The target is a PadR family transcriptional regulator from a Candidatus Bathyarchaeota archaeon. The site considered here is a mostly helical surface, bordered by strands and a loop, and the binder is a nanobody (VHH).

Target sequence: MVKQVFDKSRIDQSIRYRITRDFMDIIILLEILKSPLSGYDIITTIYRKFNFLISSGTVYSTLYALEREGLIKGVKRDRKRVYVLTRKGEIFIENVLAMQENIENLISKIFGGKYLMYNNV

Starting nanobody sequence: QLQLVESGGGLVQAGGSLRLSCTASGSTSSGGWFRQGPGKEREFVAYILSSGIITYYADSVKGRFTISRDNAKNTLYLQMNSLKSEDTAVYYCAAREAGSEELFNVWGKGTRVTVSS

The two are predicted to dock like this:
Amino acid sequence: MVKQVFDKSRIDQSIRYRITRDFMDIIILLEILKSPLSGYDIITTIYRKFNFLISSGTVYSTLYALEREGLIKGVKRDRKRVYVLTRKGEIFIENVLAMQENIENLISKIFGGKYLMYNNV
Amino acid sequence: QLQLVESGGGLVQAGGSLRLSCTASGSTSSGGWFRQGPGKEREFVAYILSSGIITYYADSVKGRFTISRDNAKNTLYLQMNSLKSEDTAVYYCAAREAGSEELFNVWGKGTRVTVSS
Repeated sequence: MVKQVFDKSRIDQSIRYRITRDFMDIIILLEILKSPLSGYDIITTIYRKFNFLISSGTVYSTLYALEREGLIKGVKRDRKRVYVLTRKGEIFIENVLAMQENIENLISKIFGGKYLMYNNV
Repeated sequence: QLQLVESGGGLVQAGGSLRLSCTASGSTSSGGWFRQGPGKEREFVAYILSSGIITYYADSVKGRFTISRDNAKNTLYLQMNSLKSEDTAVYYCAAREAGSEELFNVWGKGTRVTVSS
């Protein structure tokens, strides 16, 4: 190889996509824990937080699945639909937060532990 | 009626530290801290489970602030380090009253924190 095969910018976006998609349900539940949010609010928050524009279709399909599983509930508030956590949703996210260290340890095994300890300078 | 009383607010120089306390008149389960800066909406700061072991933070304060609790004293704490001018706000304690269905159904009156440069 004459030069690096991968553009750092494309690798960064690919990683952001994989994390946000694979953890979309947890990301949404954690944002709703902080405040009731509309689907539009969630799309905007994910863009600001992860610097990645997720499709509205992906967000709304995840919201539908979470609502069908009884973890969130849509309510009408001031002419828009916002989502709140149900009691089942609160219990679910508390269990996820209890697993936070285990999840971080699982990710760290991909890199032998160094990725989670350092920001590259 | 469950009451929450915050204390420990004040004026502090940028880079300094401050510890907020929130004493409850009875038992709480989960608890948290929120803040409202001048001309801004109230925002989430930190969350702590009743056990005191599970915590969650807003990105803007992660690594600088630490939430804790002493259940024997019915008290929540917020240790604020490396303070910045943007941390200037009224800080509110909030908690779930034991047995309540609602998250953060009880709120304190707030304590003012001013960070000078």

Residues are numbered sequentially along each chain, not by an antibody scheme. The target's helices present the nonpolar Leu30, Leu33, Ile93, Leu97 and Ala98 among the charged Lys34, Arg87, Glu90 and Glu94. Its strands contribute Lys73, Val75, Arg77, Val84 and Leu85, and the loop adds Thr86. All structures and outcomes below come from a predictive model rather than from measurement, and real binding may differ.

Each candidate is made from, and compared with, the baseline, meaning the best design so far. The first baseline is the starting nanobody, which the model cannot place on the target with confidence.

The first candidate changes Ile54 to Val and gives a predicted gain. The nanobody now takes a defined position, with its Val54 against the target's Leu97 and Ala98. Both side chains are branched and nonpolar, but valine is one carbon smaller and may fit this helical patch more easily. Val54 is carried forward.

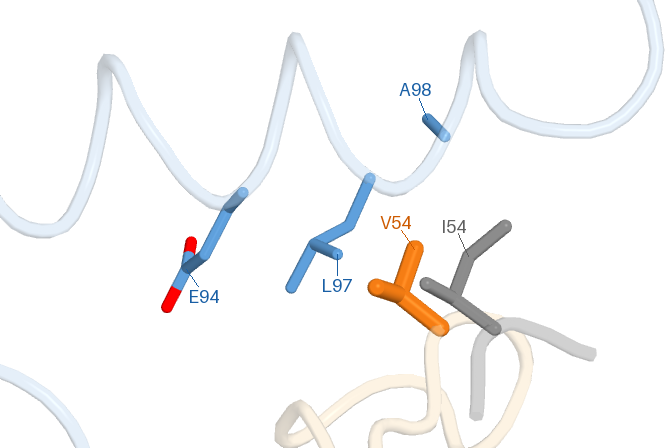
Ile54 to Val, with the old side chain in gray, the new one in orange, and target residues Glu94, Leu97 and Ala98 in blue. Each close-up shows one of several predicted models, with close polar atoms joined by dashes; the description keeps to bonds found in a majority of the models.

Changing Arg96 to Tyr brings a large predicted loss. In the baseline, the arginine forms a salt bridge with target Glu90, although it also lies near the like charge of target Arg87. Tyrosine removes both the attraction and the repulsion, and the placement becomes uncertain, which suggests that the salt bridge matters more in this design. Arg96 stays.

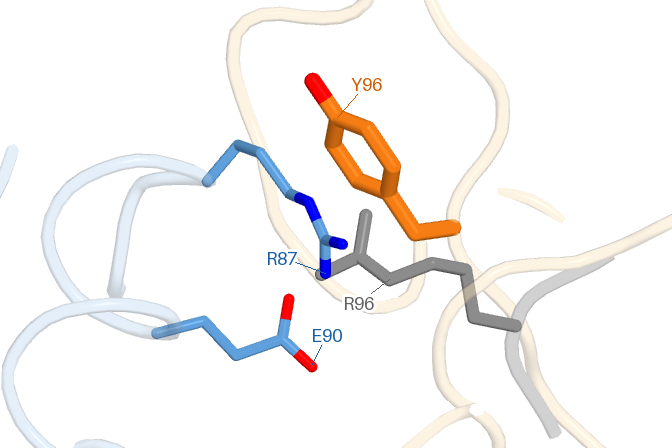
Arg96 to Tyr, with target Arg87 and Glu90.

With Glu101 to Tyr, the nanobody is much less likely to bind, by the model. The glutamate only grazes target Arg87, yet no reliable complex emerges without it. A negative charge near that arginine may help, but so slight a contact does not explain the size of the loss.

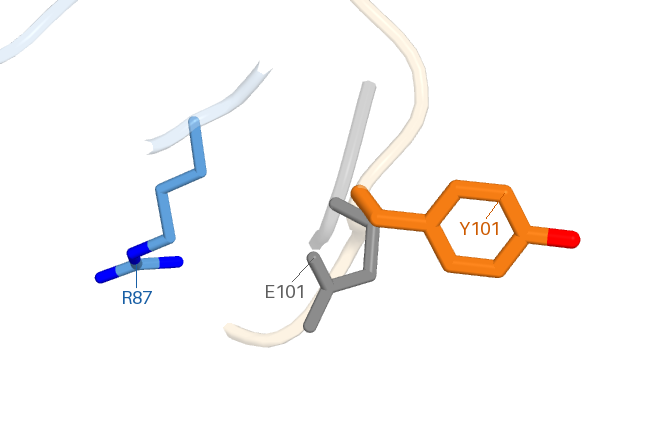
Glu101 to Tyr, laid onto the baseline's pose beside target Arg87.

Ser30 to Gly is expected to make a weaker binder. The serine forms a hydrogen bond with target Glu90, whereas the glycine variant has no dependable position on the target. Glycine lacks a hydroxyl and also loosens the backbone, and either effect could contribute.

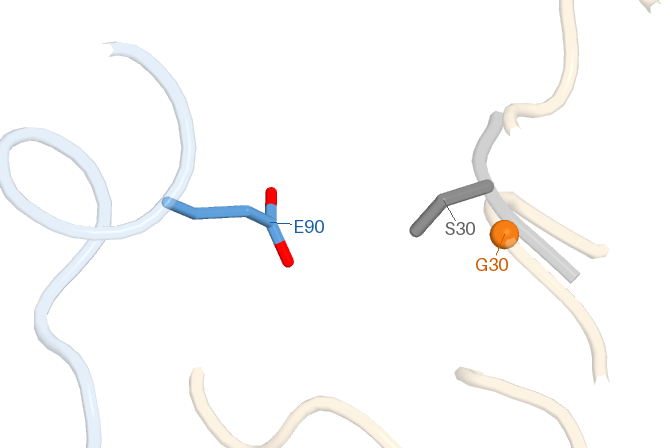
Ser30 to Gly, with target Glu90.

The substitution of Tyr47 to Glu produces a large predicted loss. The tyrosine rests against target Leu33 and Glu94 and forms hydrogen bonds with both Glu90 and Glu94. With glutamate, the model no longer settles on a complex. The likely reason is that a ring and a hydrogen bond donor give way to a negative charge facing two acidic residues.

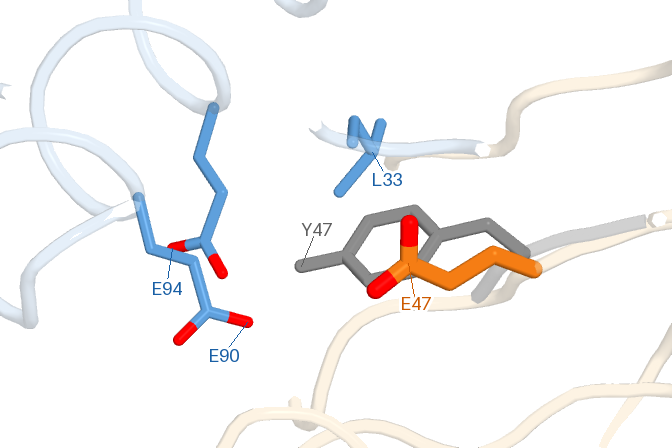
Tyr47 to Glu, laid onto the baseline's pose with target Leu33, Glu90 and Glu94.

A candidate combining Ser29 to Leu, Ser30 to Leu and Val54 to Ser is predicted to bind far more weakly. In the baseline, Ser29 has no lasting contact, Ser30 bonds to target Glu90, and Val54 covers target Leu97 and Ala98. The variant cannot be placed reliably. It removes a hydroxyl from a polar contact and adds one at a nonpolar contact, but the loss cannot be assigned to any one substitution.

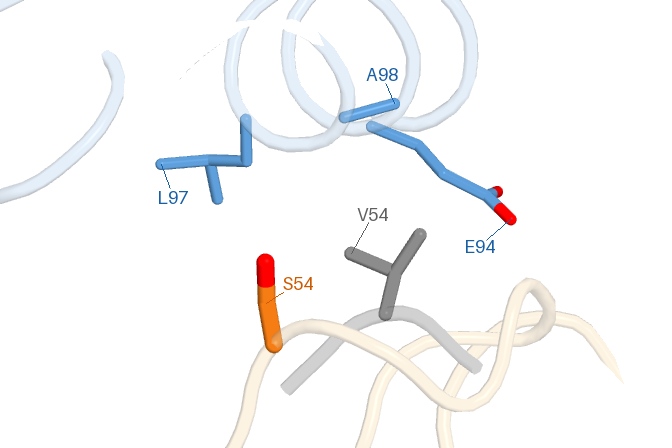
Val54 to Ser, with target Glu94, Leu97 and Ala98.

Leu49 to Phe yields a large predicted gain. The leucine touches only target Glu94, while the phenylalanine reaches Leu33, Glu90, Ile93, Glu94 and Leu97. Its broad ring appears to fill the space between the nonpolar side chains and the carbon stems of the glutamates. Nearby, the nanobody regroups around target Glu94: Ser51 gains hydrogen bonds to it through both backbone and side chain, Val54 comes into contact with it, and Tyr47 gives up its hydrogen bond to it. Phe49 joins Val54 in the baseline.

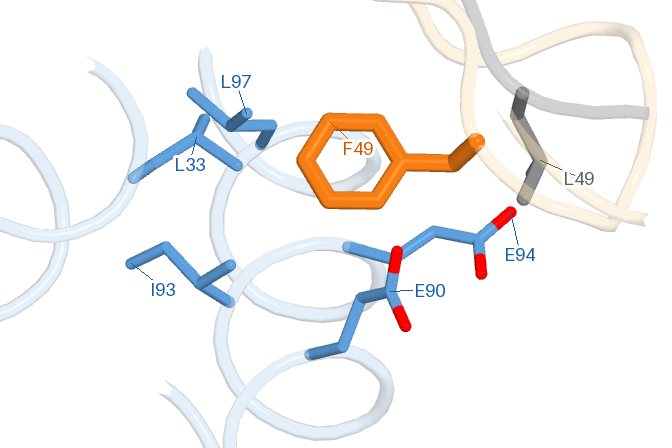
Leu49 to Phe, with target Leu33, Glu90, Ile93, Glu94 and Leu97.

Ser100 to Leu leaves predicted binding about the same. Neither residue keeps a consistent contact with the target, so the added nonpolar surface seems to have nothing to cover. The baseline retains serine.

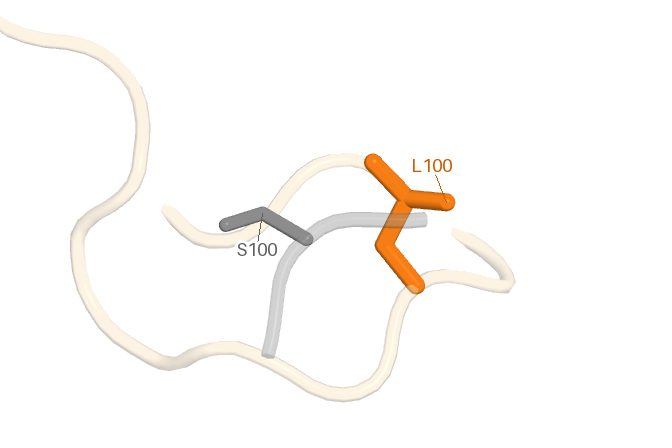
Ser100 to Leu, with no target residue near enough to be drawn.

Changing Val54 to Asp makes binding much less likely, by the model. Valine lies against target Glu94 and Leu97. Aspartate loses the leucine contact and sets its negative charge beside Glu94, and the backbone hydrogen bond from the nanobody's Ser51 to that glutamate disappears as well. Repulsion and lost nonpolar contact probably act together.

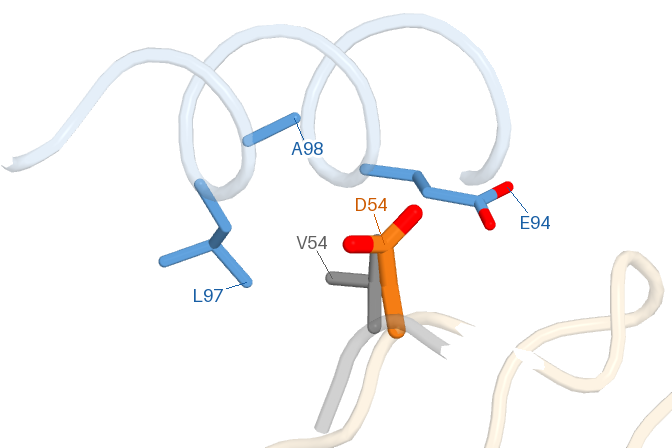
Val54 to Asp, with target Glu94, Leu97 and Ala98.

Arg96 to Tyr, now made in the baseline containing Phe49, causes little predicted change. The salt bridge with target Glu90 is exchanged for contact between the ring and target Arg87. Elsewhere, the nanobody's Tyr47 and Glu102 gain contacts with target Glu90 and Val84 respectively, and its Ser50 bonds to Glu94, while its Tyr56 and Leu103 leave Leu33. The earlier penalty may be absent because Phe49 now holds the complex in place, an example of how a substitution depends on its background. The baseline keeps Arg96.

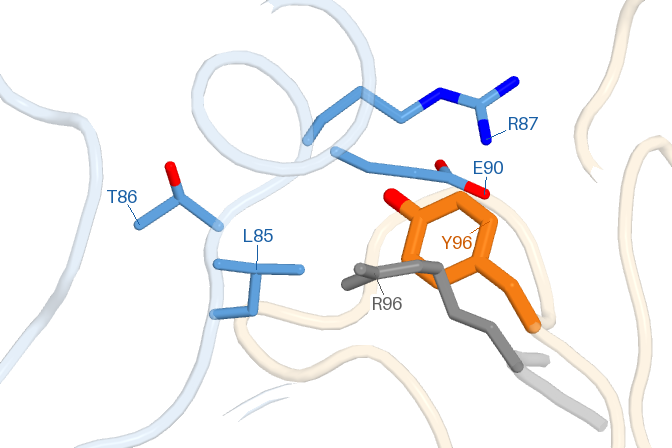
Arg96 to Tyr, with target Leu85, Thr86, Arg87 and Glu90.

Tyr56 to Gln gives a predicted loss. The tyrosine spans target Leu30, Leu33, Lys34 and Leu97, and glutamine retains only Leu33. A new hydrogen bond from the nanobody's Ser50 to target Glu94 does not make up the difference. A narrow polar side chain seems a poor cover for this leucine-rich surface.

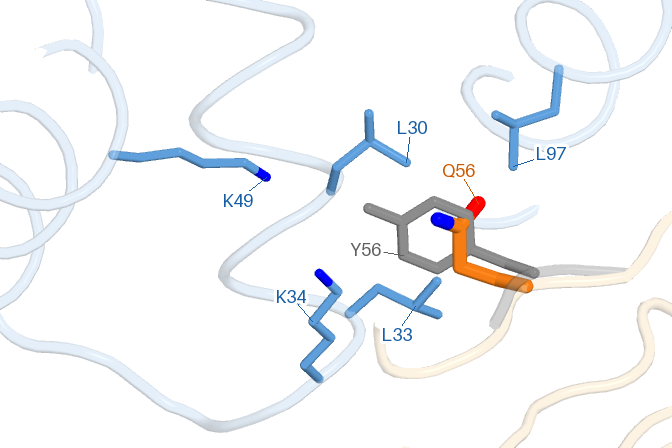
Tyr56 to Gln, with target Leu30, Leu33, Lys34, Lys49 and Leu97.

Together, Ser30 to His, Val54 to Arg and Tyr56 to Val are expected to make a much weaker binder. Histidine touches target Glu90 but lacks the serine's hydrogen bond. Arginine keeps the contacts with target Glu94 and Leu97 and adds Ala98, while valine at position 56 reaches only target Leu33. The nanobody's Tyr47 also gains contact with Glu90. The missing hydrogen bond and ring are plausible causes, although this candidate does not separate the three substitutions.

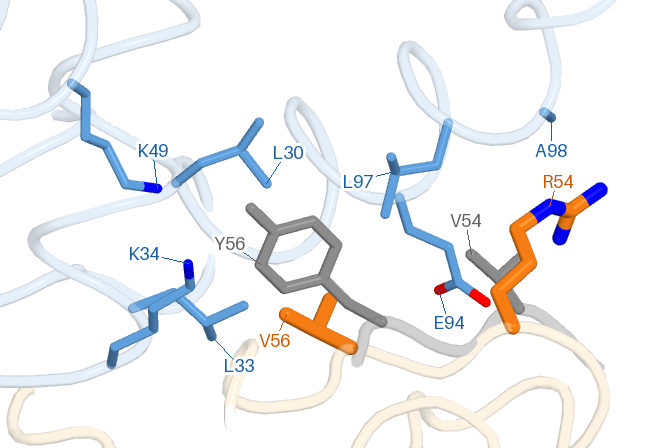
Tyr56 to Val and Val54 to Arg, with target residues including Leu30, Leu33, Lys34, Glu94, Leu97 and Ala98.

With Asn105 to Asp, the nanobody is about as likely to bind as before, by the model. Neither side chain engages the target steadily, and a new contact between the nanobody's Arg96 and target Arg87 brings no evident benefit. The substitution is not kept.

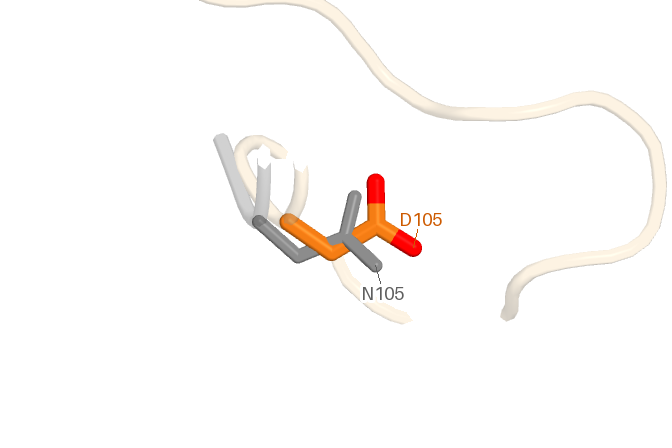
Asn105 to Asp, with no target residue within drawing distance.

Ser50 to Arg is also roughly neutral in the prediction. The serine only brushes target Glu94, so there is little to lose. Arginine might seem a natural partner for that glutamate, but it is modelled near the positive charge of target Arg87 and forms no salt bridge. Ser50 remains.

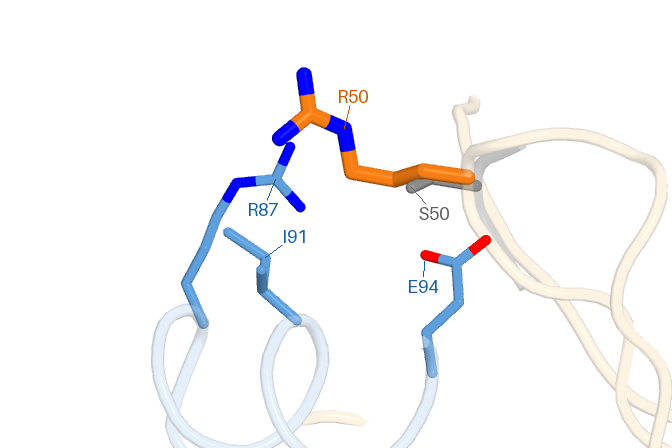
Ser50 to Arg, with target Arg87, Ile91 and Glu94.

A candidate carrying Ser100 to Leu, Phe104 to Gln and Asn105 to Phe is predicted to bind more tightly. Of the old residues, only Phe104 reaches the target, lightly, at Leu33. The new contacts are also faint: Leu100 with target Arg87, Gln104 with Arg77, and Phe105 with Leu33 and Lys34.

The clearer changes lie elsewhere. The nanobody's Phe34 meets target Lys34, its Tyr47 settles against Glu90, and its Arg96 forms a hydrogen bond with the backbone of Leu33. Meanwhile its Glu102 loses a salt bridge with target Arg77, and its Leu103 leaves Leu33. The benefit may therefore come from a rearrangement of the loop bearing the substitutions. Leu100 alone makes no clear difference, and the other two are not tested singly, so the credit belongs to the group. All three enter the baseline.

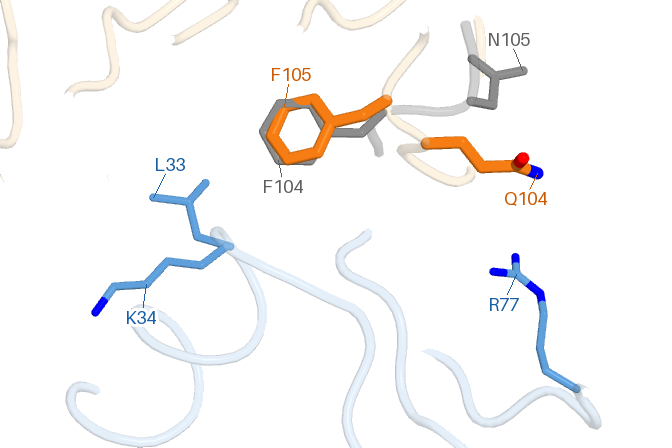
Phe104 to Gln and Asn105 to Phe, with target Leu33, Lys34 and Arg77.

Phe49 to Tyr results in a large predicted loss. The tyrosine forms a hydrogen bond with the backbone of target Glu90 and still touches Glu90 and Glu94, but it loses Leu33, Ile93 and Leu97. Also gone are the packing of the nanobody's Tyr47 against Glu90 and the hydrogen bonds from its Ser51 side chain to Glu94 and its Arg96 to Leu33. Accommodating the hydroxyl apparently draws the ring out of its nonpolar seat, at a cost that the new bond cannot repay.

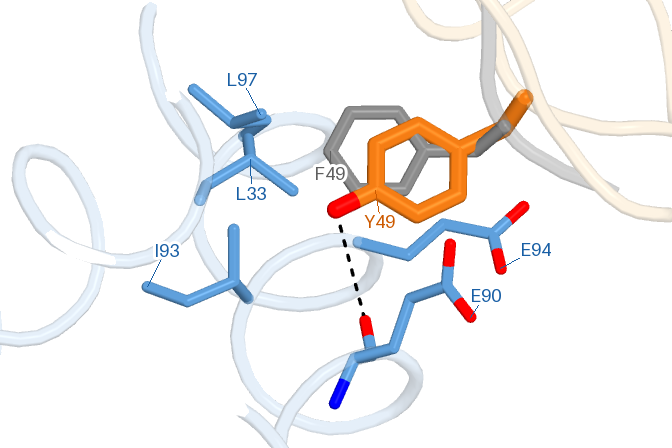
Phe49 to Tyr, with target Leu33, Glu90, Ile93, Glu94 and Leu97.

The candidate with Tyr56 to Phe is predicted to bind more weakly. In this baseline, the tyrosine contacts target Leu30 and Leu97. Phenylalanine keeps both and adds Leu33 and Lys34, while the nanobody's Tyr47 no longer lies against Glu90. These contacts do not clearly account for the loss. Tyr56 is retained.

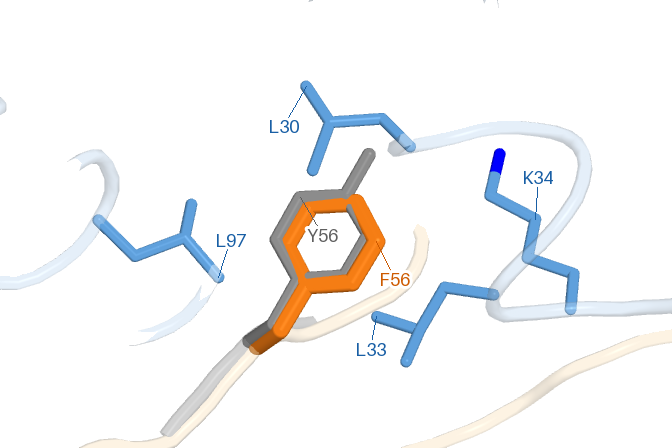
Tyr56 to Phe, with target Leu30, Leu33, Lys34 and Leu97.

The best design of the series carries Ile54 to Val, Leu49 to Phe, Ser100 to Leu, Phe104 to Gln and Asn105 to Phe. The model places it confidently and finds it far more likely to bind than the starting nanobody.

Final sequence: QLQLVESGGGLVQAGGSLRLSCTASGSTSSGGWFRQGPGKEREFVAYIFSSGIVTYYADSVKGRFTISRDNAKNTLYLQMNSLKSEDTAVYYCAAREAGLEELQFVWGKGTRVTVSS

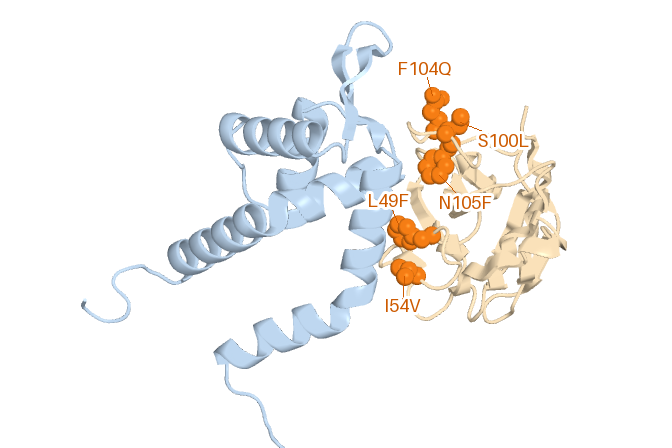
The whole final complex, with the target in pale blue, the nanobody in pale orange, and the side chains that differ from the start as orange spheres.

Against this target, the predictions favor a binder that covers the nonpolar helical surface while offering hydrogen bond donors to the glutamates beside it. The cover comes from phenylalanine at position 49, against target Leu33, Ile93 and Leu97; a small nonpolar valine at 54, against Leu97 and Ala98; and tyrosine at 56, against Leu30 and Leu97. The binder's Ser30 and Tyr47 bond to target Glu90, and its Ser51 bonds to Glu94. Its Arg96 adds a salt bridge with Glu90, which seems less critical once Phe49 is present.

Further contacts extend the modelled interface. The binder's Phe34 and Phe44 lie against target Lys34, and its Glu102 pairs with Lys73. Its Glu101 and Leu103 form backbone-to-backbone hydrogen bonds with target Arg87 and Leu85, respectively. Leu100, Gln104 and Phe105 are favored as a set, despite little direct contact.

The predictions argue against acidic residues at binder positions 47 and 54, near the target's glutamates, and against glycine at 30 or tyrosine at 101. They also distinguish between close relatives: valine is preferred to isoleucine at 54, phenylalanine to tyrosine or leucine at 49, and tyrosine to phenylalanine, as well as to glutamine, at 56.